Mutations in a minibinder designed against a cyanobacterial protein

The target was a MITD1 C-terminal phospholipase D-like domain-containing protein from Cyanophyceae.

Target sequence: MLTEYALMPDIFDSSGYSSPEVCSIRMEYIKDVVLQEGLVRDLRNGEWRRYLAAKKDEDCWPSRSRELFKKLVKQNRLRPVPSVSDKPPSDAISWCHEAVASHAKDPLNGIITTQSVAAEFASTNIVSPIDKIYSATWWQDRSPSVRLHRKTDDYLRHLKLVFAQANSIMFIDPYIDPVKHNYREFYKLLVACRRELPPEIEIHLCHLDGIKPSQYKEDFERELSKTIQEAGLTVKVFIWNKFHDRYLISNVIGIKLSNGFDISKNSDEMTTWGRLGRDDRDDIQREFDPASQPNQRPYQFTVS

Starting binder sequence: MLEFEEDGFYLNGRYFTLEDFLNDDSPAGKELDDRLDLMELIEVQDEFDRRARSLFARLWRRFRR

The two are predicted to dock like this:
């Protein structure tokens, strides 16, 4: 669902294009794609962003290049990864070598350059010039939806980048219940959010007929409290009167789930996940924010 | 010159909140966007990522536009 690209520094500089206007058009396009569905790998543990910020004074950046860079920083799109090579990159070609080496250790969806840099990497399918991005198979294979098995491993594979990068994660599924057999592996999704600076985590569910909200609190504390504490997490739980849809909502991507976060014993059972548009993601975030719902007060508690 | 406070910062003596930094649509946010150099932008983001998880909530509000 969430994709990850490496952007080479040359794509921001209008001198690598036929005109500044072409550079601006390409930067606007990349911005629109990445801010909906992607991350940018911040190579060498953050050296990439600092190199670009310093390099812009020597380069010819149109305003659209500055805007792309600013949005990547402000919208939490830059994922730092460790350096691979010992020598600091000093130009777009050496940065592309770092990106390719980084891809070998932790696969990217693609590496985007200008034509002149891409020519030096013609043998590598993962590297593509921005002017011919539609010819890259990895760009053509992009889809707003995925088909996956109703198994925890499939969920984790598709949520890996979300759990690594998001600052806020909302699990929205009316039937989440830690004592139900089909939700017995849900704790594994919570554990996967473990990291040095973990996200804010919310669980949104509906109370079922005949079950008091206080019973859910007891069940969550009994079944999940040790797991949550050992993972270093704080989890807020919200119990609403009624809703039907299933979502994963984060600051980097929103996902609609056809069947929710439970698993099936039938190993062949499939489900469909779809990426939400940014406006719809924001609407859903507001719908499940108690501060935005003055006429409905969910029962809420914290497990830490 | 950046000088950091708990919930905001001074840029060359002018105070801006973290919401001003995250919300480009406000008059203060637009002024800040014009004034911040890209290195200063990185410095502001890095400082508040180190200090406070509540910055996550402010970043989230950016997407409601």

All structures and binding outcomes described here were computed rather than measured.

With the starting design as the current lead, p.Ile42Glu + p.Trp60Tyr + p.Phe63Glu sharply lowered predicted affinity, leaving no reliable model of the complex. Ile42 had rested against target Arg49, Arg50 and Phe69, and Trp60 against target Ser250, Asn251, Arg281 and Gln285, while Phe63 had no stable contact. Placing a charge beside Phe69 was plausibly costly, but the mutations were not tested separately.

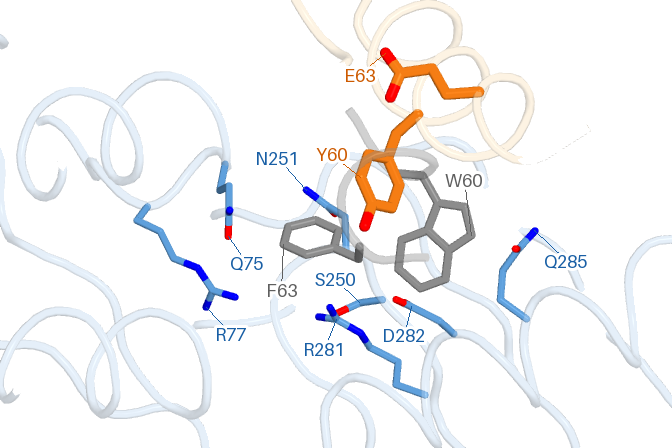
The p.Trp60Tyr and p.Phe63Glu side chains (old gray, new orange) overlaid on the earlier pose, near target Asn251, Arg281 and Gln285 (blue). These views use one predicted model apiece and draw its polar contacts as dashes; some don't hold up in repeat predictions, and the text doesn't count them.

The p.Phe63Tyr candidate was predicted to bind about as well as the current lead. Neither ring engaged the target consistently, so the added hydroxyl apparently had little to act on. Binder Arg64 lost its packing against target Arg286, and the mutation was not kept.

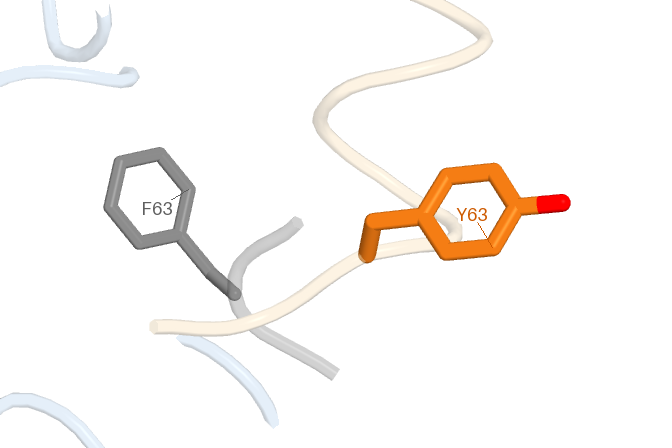
The p.Phe63Tyr site, with the old binder overlaid on the new pose and no target residue close enough to draw.

Upon p.Leu38Asp + p.Leu41Phe + p.Phe56Arg, the complex was predicted to form far less readily and could not be modelled with confidence. Leu38 had nestled among target Ala53, Lys56, Trp61, Phe69 and Lys70, and Leu41 had lain against target Lys70, Val73 and Lys74. Phe56 had only grazed target Asn167. Burying aspartate beside aromatic rings was a likely penalty, although the other changes may have contributed.

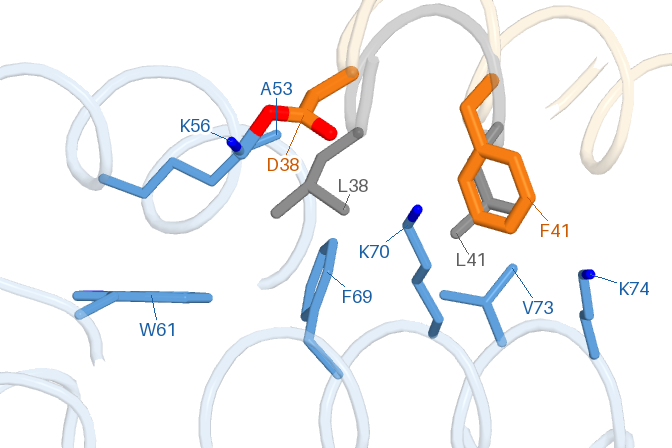
The p.Leu38Asp and p.Leu41Phe sites with target Trp61, Phe69, Lys70 and Val73.

When p.Ile42Lys + p.Leu59Met + p.Phe63Ile was introduced, predicted affinity fell steeply, again without a dependable binding arrangement. Of the replaced residues, only Ile42 had made steady contact. Lysine there would bring positive charge near target Arg49 and Arg50. Both charge signs had now fared poorly at this position, albeit alongside other mutations, suggesting a need for a nonpolar partner for target Phe69.

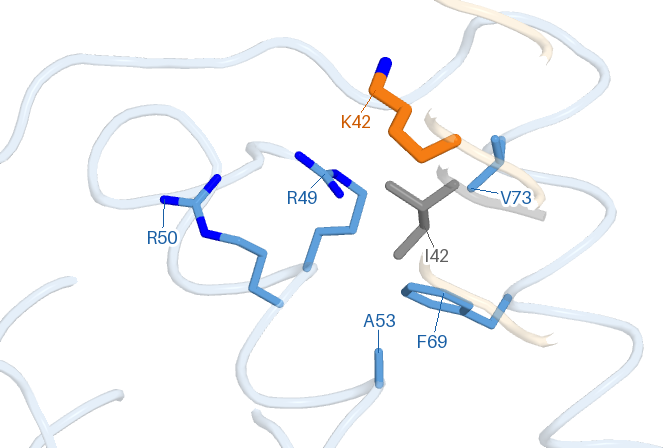
The p.Ile42Lys site with target Arg49, Arg50 and Phe69.

With p.Leu38Gln + p.Arg65Tyr, the binder was predicted to be a looser partner for the target. Gln38 still met target Ala53, Lys56 and Phe69 but no longer packed against Trp61 or Lys70, and binder Asp33 lost a backbone-mediated hydrogen bond with Lys70. Position 65 made only glancing contacts before and after. A polar amide probably suited the hydrophobic site less well than leucine.

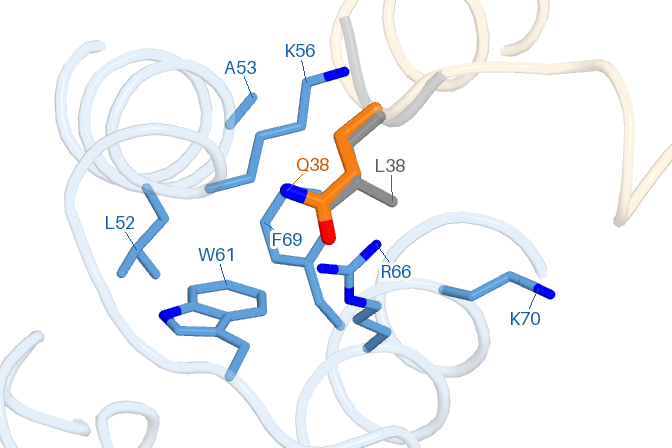
The p.Leu38Gln site with target Ala53, Trp61, Phe69 and Lys70.

Relative to the current lead, p.Phe21Tyr + p.Ala57Val raised predicted affinity. Tyr21 preserved the packing and backbone hydrogen bond with target Lys74. Val57 lightly touched target Asn167, Ser168 and Glu200, where alanine had made no lasting contact, and binder Arg53 gained a hydrogen bond to the backbone of target Pro198. The larger valine may have helped seat this helix, although binder Trp60 lost some packing and neither mutation was isolated. This candidate became the current lead.

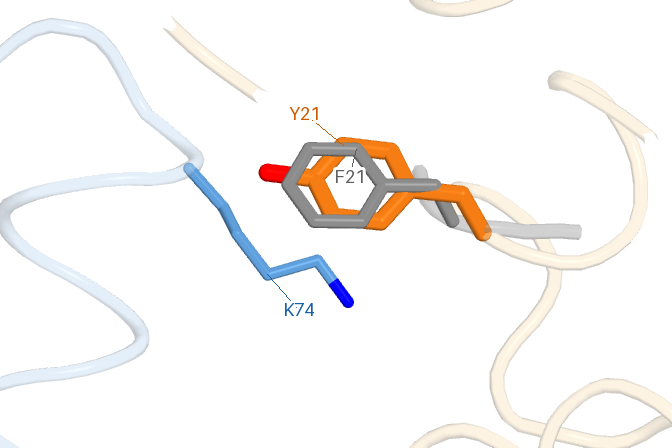
The p.Phe21Tyr site with target Lys74.

The p.Leu41Lys + p.Asp46Glu + p.Arg53Met candidate was predicted to be a much weaker binder, with no trustworthy placement on the target. Lysine replaced a hydrophobic side chain lying against target Lys70, Val73 and Lys74, inviting repulsion. Glutamate lengthened the acid that had paired with target Arg49 and Arg50, and methionine could not reproduce the hydrogen bonds from Arg53 to the backbone of target Leu197 and Pro198. Any of these could have mattered.

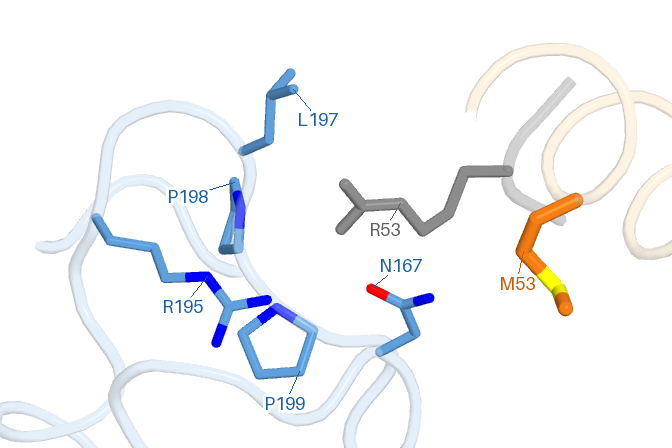
The p.Arg53Met side chain overlaid on the earlier pose, near target Arg195, Leu197 and Pro198.

Upon p.Leu38Phe + p.Gln45Thr, the modelled complex formed about as readily as before. Phe38 retained the contacts of leucine and also reached target Arg66, while Thr45 still lay against target Val73. Binder Asp49 and Arg53 gained hydrogen bonds to target Asn167, but binder Ile42 and Asp46 lost their interactions with target Arg50. These changes may have offset each other, and the current lead stood.

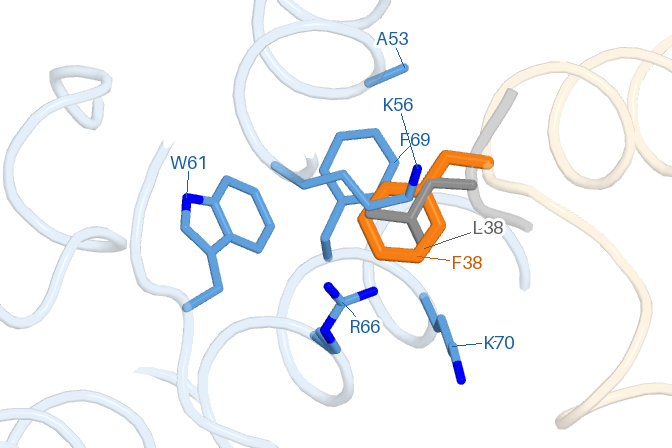
The p.Leu38Phe site with target Trp61, Arg66 and Phe69.

When p.Asp24Glu + p.Leu38Phe + p.Ser54Pro was introduced, predicted affinity rose. The longer Glu24 kept the salt bridges to target Lys71 and Lys74 and added packing against Lys74. Phe38 again reached target Arg66, with the same gains at Asn167 and losses at Arg50. Pro54 packed against target Glu200 in place of serine's hydrogen bond and, near the start of its helix, may have stiffened the backbone. Since Phe38 had also appeared in a neutral candidate, it could not be credited alone. All three mutations were carried forward.

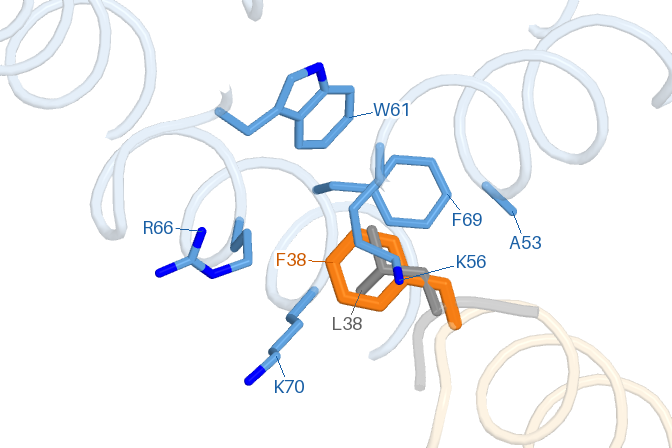
The p.Leu38Phe site with target Ala53, Trp61, Arg66 and Phe69.

With p.Leu41Asn + p.Arg64Asn, the binder was expected to be a far looser partner. Asn41 only skimmed target Lys70, Val73 and Lys74, against which leucine had packed. Asn64 removed a positive charge near target Arg286 but exchanged packing on target Asp282 for faint contacts. Loss of hydrophobic cover over Val73 and the lysine stems was a plausible cause, though not an isolated one.

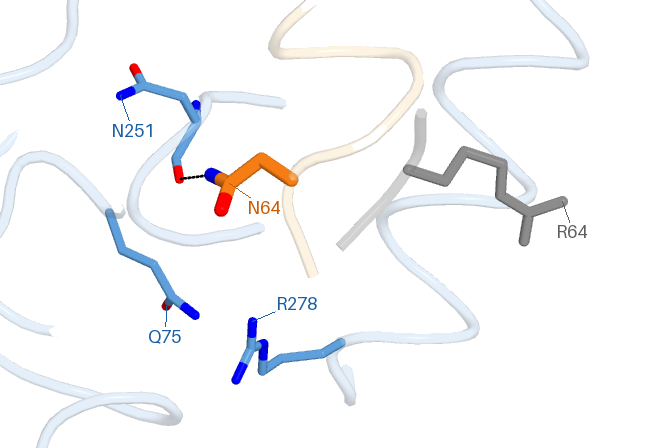
The p.Arg64Asn site near target Gln75, Asn251 and Arg278, with the old binder overlaid on the new pose.

Against the current lead, p.Phe56Tyr raised predicted affinity. Phenylalanine had brushed target Asn167, and tyrosine brushed both Asn167 and Lys74, while binder Arg53 lost its hydrogen bond to Asn167. A hydroxyl might suit this polar edge, but the contacts did not explain the gain. This candidate became the current lead.

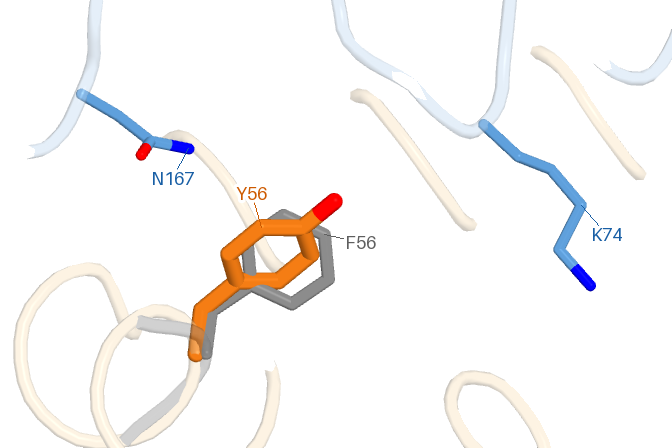
The p.Phe56Tyr site with target Lys74 and Asn167.

The p.Phe38Tyr + p.Leu41Ile + p.Trp60Asn candidate was predicted to be a weaker binder than the current lead. Tyr38 and Ile41 kept their predecessors' partners, but Asn60 made no steady contact where tryptophan had packed against target Gln75 and Asn251. Binder Ile42 also lost its packing on target Phe69. Removal of the large ring or subtle changes in fit could have been responsible.

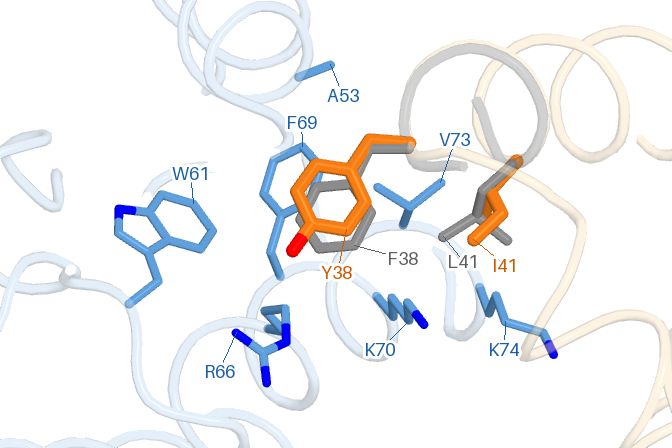
The p.Phe38Tyr and p.Leu41Ile sites with target Trp61, Phe69, Lys70 and Val73.

Upon p.Asp49Asn + p.Ala52Phe, the complex was predicted to form about as readily as before. Asn49 kept the hydrogen bond to target Asn167 and added another to target Asn76, while position 52 remained out of steady contact. Binder Arg53 and Trp60 lost packing on target Leu197 and Gln75, respectively, perhaps cancelling any benefit. Neither mutation was kept.

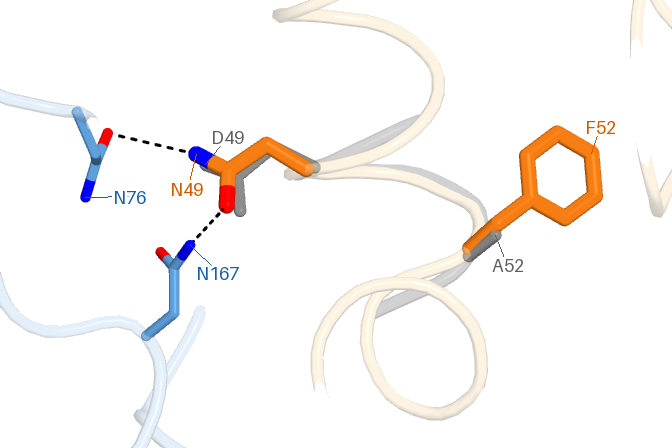
The p.Asp49Asn and p.Ala52Phe sites with target Asn76 and Asn167.

When p.Leu11Phe + p.Met39Thr was introduced, predicted affinity fell. Methionine had lain against target Arg50 and Ala53, whereas the shorter threonine scarcely reached Ala53. This lost packing offered the simplest explanation. Position 11 had no stable target contact in either form, although an effect on the binder's fold remained possible.

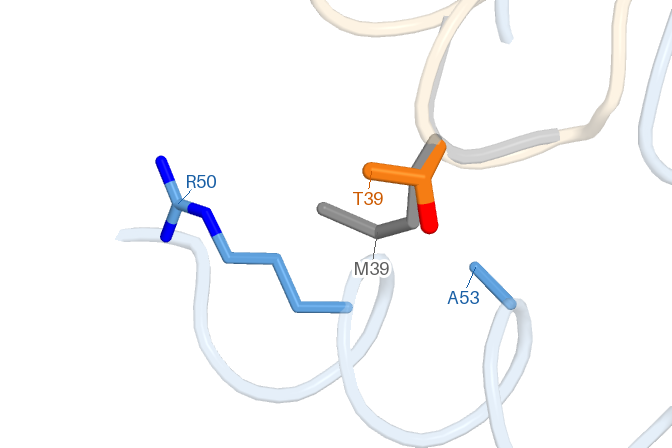
The p.Met39Thr site with target Arg50 and Ala53.

With p.Glu40Asp + p.Asp49Asn, the binder was predicted to be a looser partner. Asn49 now hydrogen-bonded to target Asn76 instead of Asn167, and binder Arg53 lost its packing on target Leu197 and its bond to the Pro198 backbone. Position 40 made no consistent contact. Because Asn49 had been tolerated earlier, the lower helix propensity of Asp40, or the combination, may have been at fault.

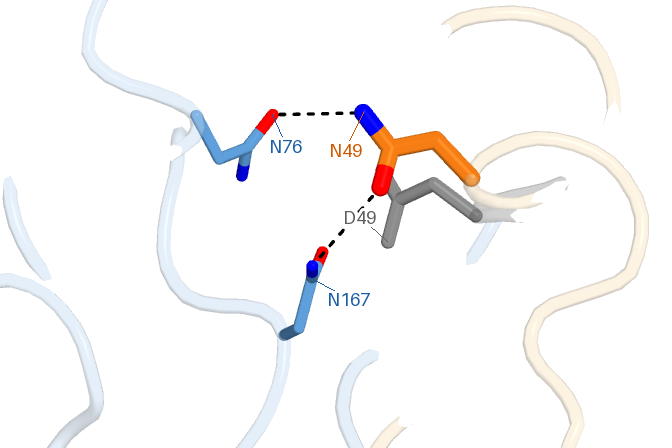
The p.Asp49Asn site with target Asn76 and Asn167.

Compared with the current lead, p.Gln45Glu lowered predicted affinity. Both side chains packed against target Val73 and Lys74, so the contacts gave no clear explanation. Glutamate formed no salt bridge with the lysine and may have paid a cost for shedding water beside the valine.

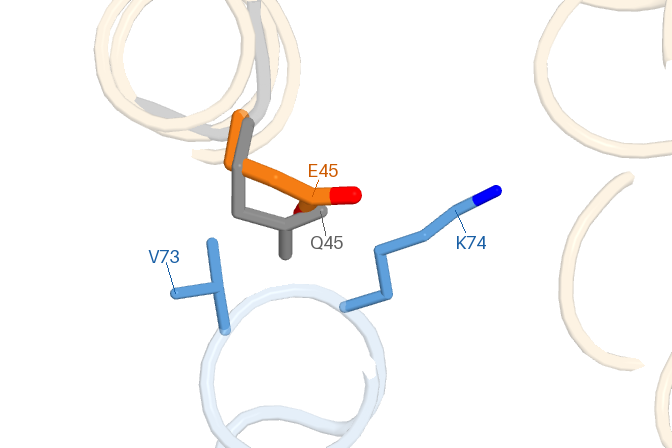
The p.Gln45Glu site with target Val73 and Lys74.

The best design overall carried p.Phe21Tyr + p.Asp24Glu + p.Leu38Phe + p.Ser54Pro + p.Phe56Tyr + p.Ala57Val. It was predicted to bind far better than the starting design, with a confidently modelled interface.

Final binder sequence: MLEFEEDGFYLNGRYFTLEDYLNEDSPAGKELDDRLDFMELIEVQDEFDRRARPLYVRLWRRFRR

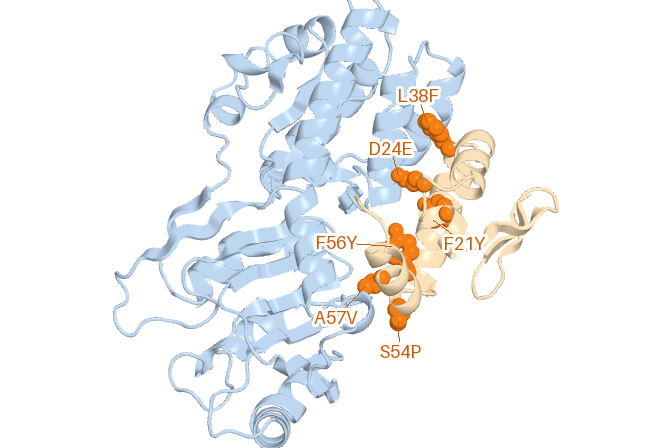
The final complex, with the target pale blue, the binder pale orange and side chains differing from the start as orange spheres.

Overall, the predictions favored a hydrophobic helix face against target Ala53, Trp61, Phe69 and Val73, with phenylalanine or leucine at binder position 38, methionine at 39, leucine at 41, isoleucine at 42 and an uncharged residue at 45. Around this core, binder acids met target bases: Glu24 paired with Lys71 and Lys74, Asp33 with Lys70, and Asp46 with Arg49. Binder Tyr21 also held target Lys74.

At the adjoining patch, the favored design placed binder Asp49, Arg53, Pro54 and Val57 against the target surface spanning Asn167, Ser168, Leu197, Pro198 and Glu200. It had tyrosine at binder position 56, the only gain traced to a single mutation, and Trp60 against target Gln75 and Asn251. Binder Arg61 and Arg64 formed salt bridges with target Glu202 and with Asp279 and Asp283, respectively. The predictions disfavored charged or amide side chains replacing the hydrophobic core residues, an acid at 45, and smaller residues at 39 or 60, although of these only the acid at 45 was tested alone.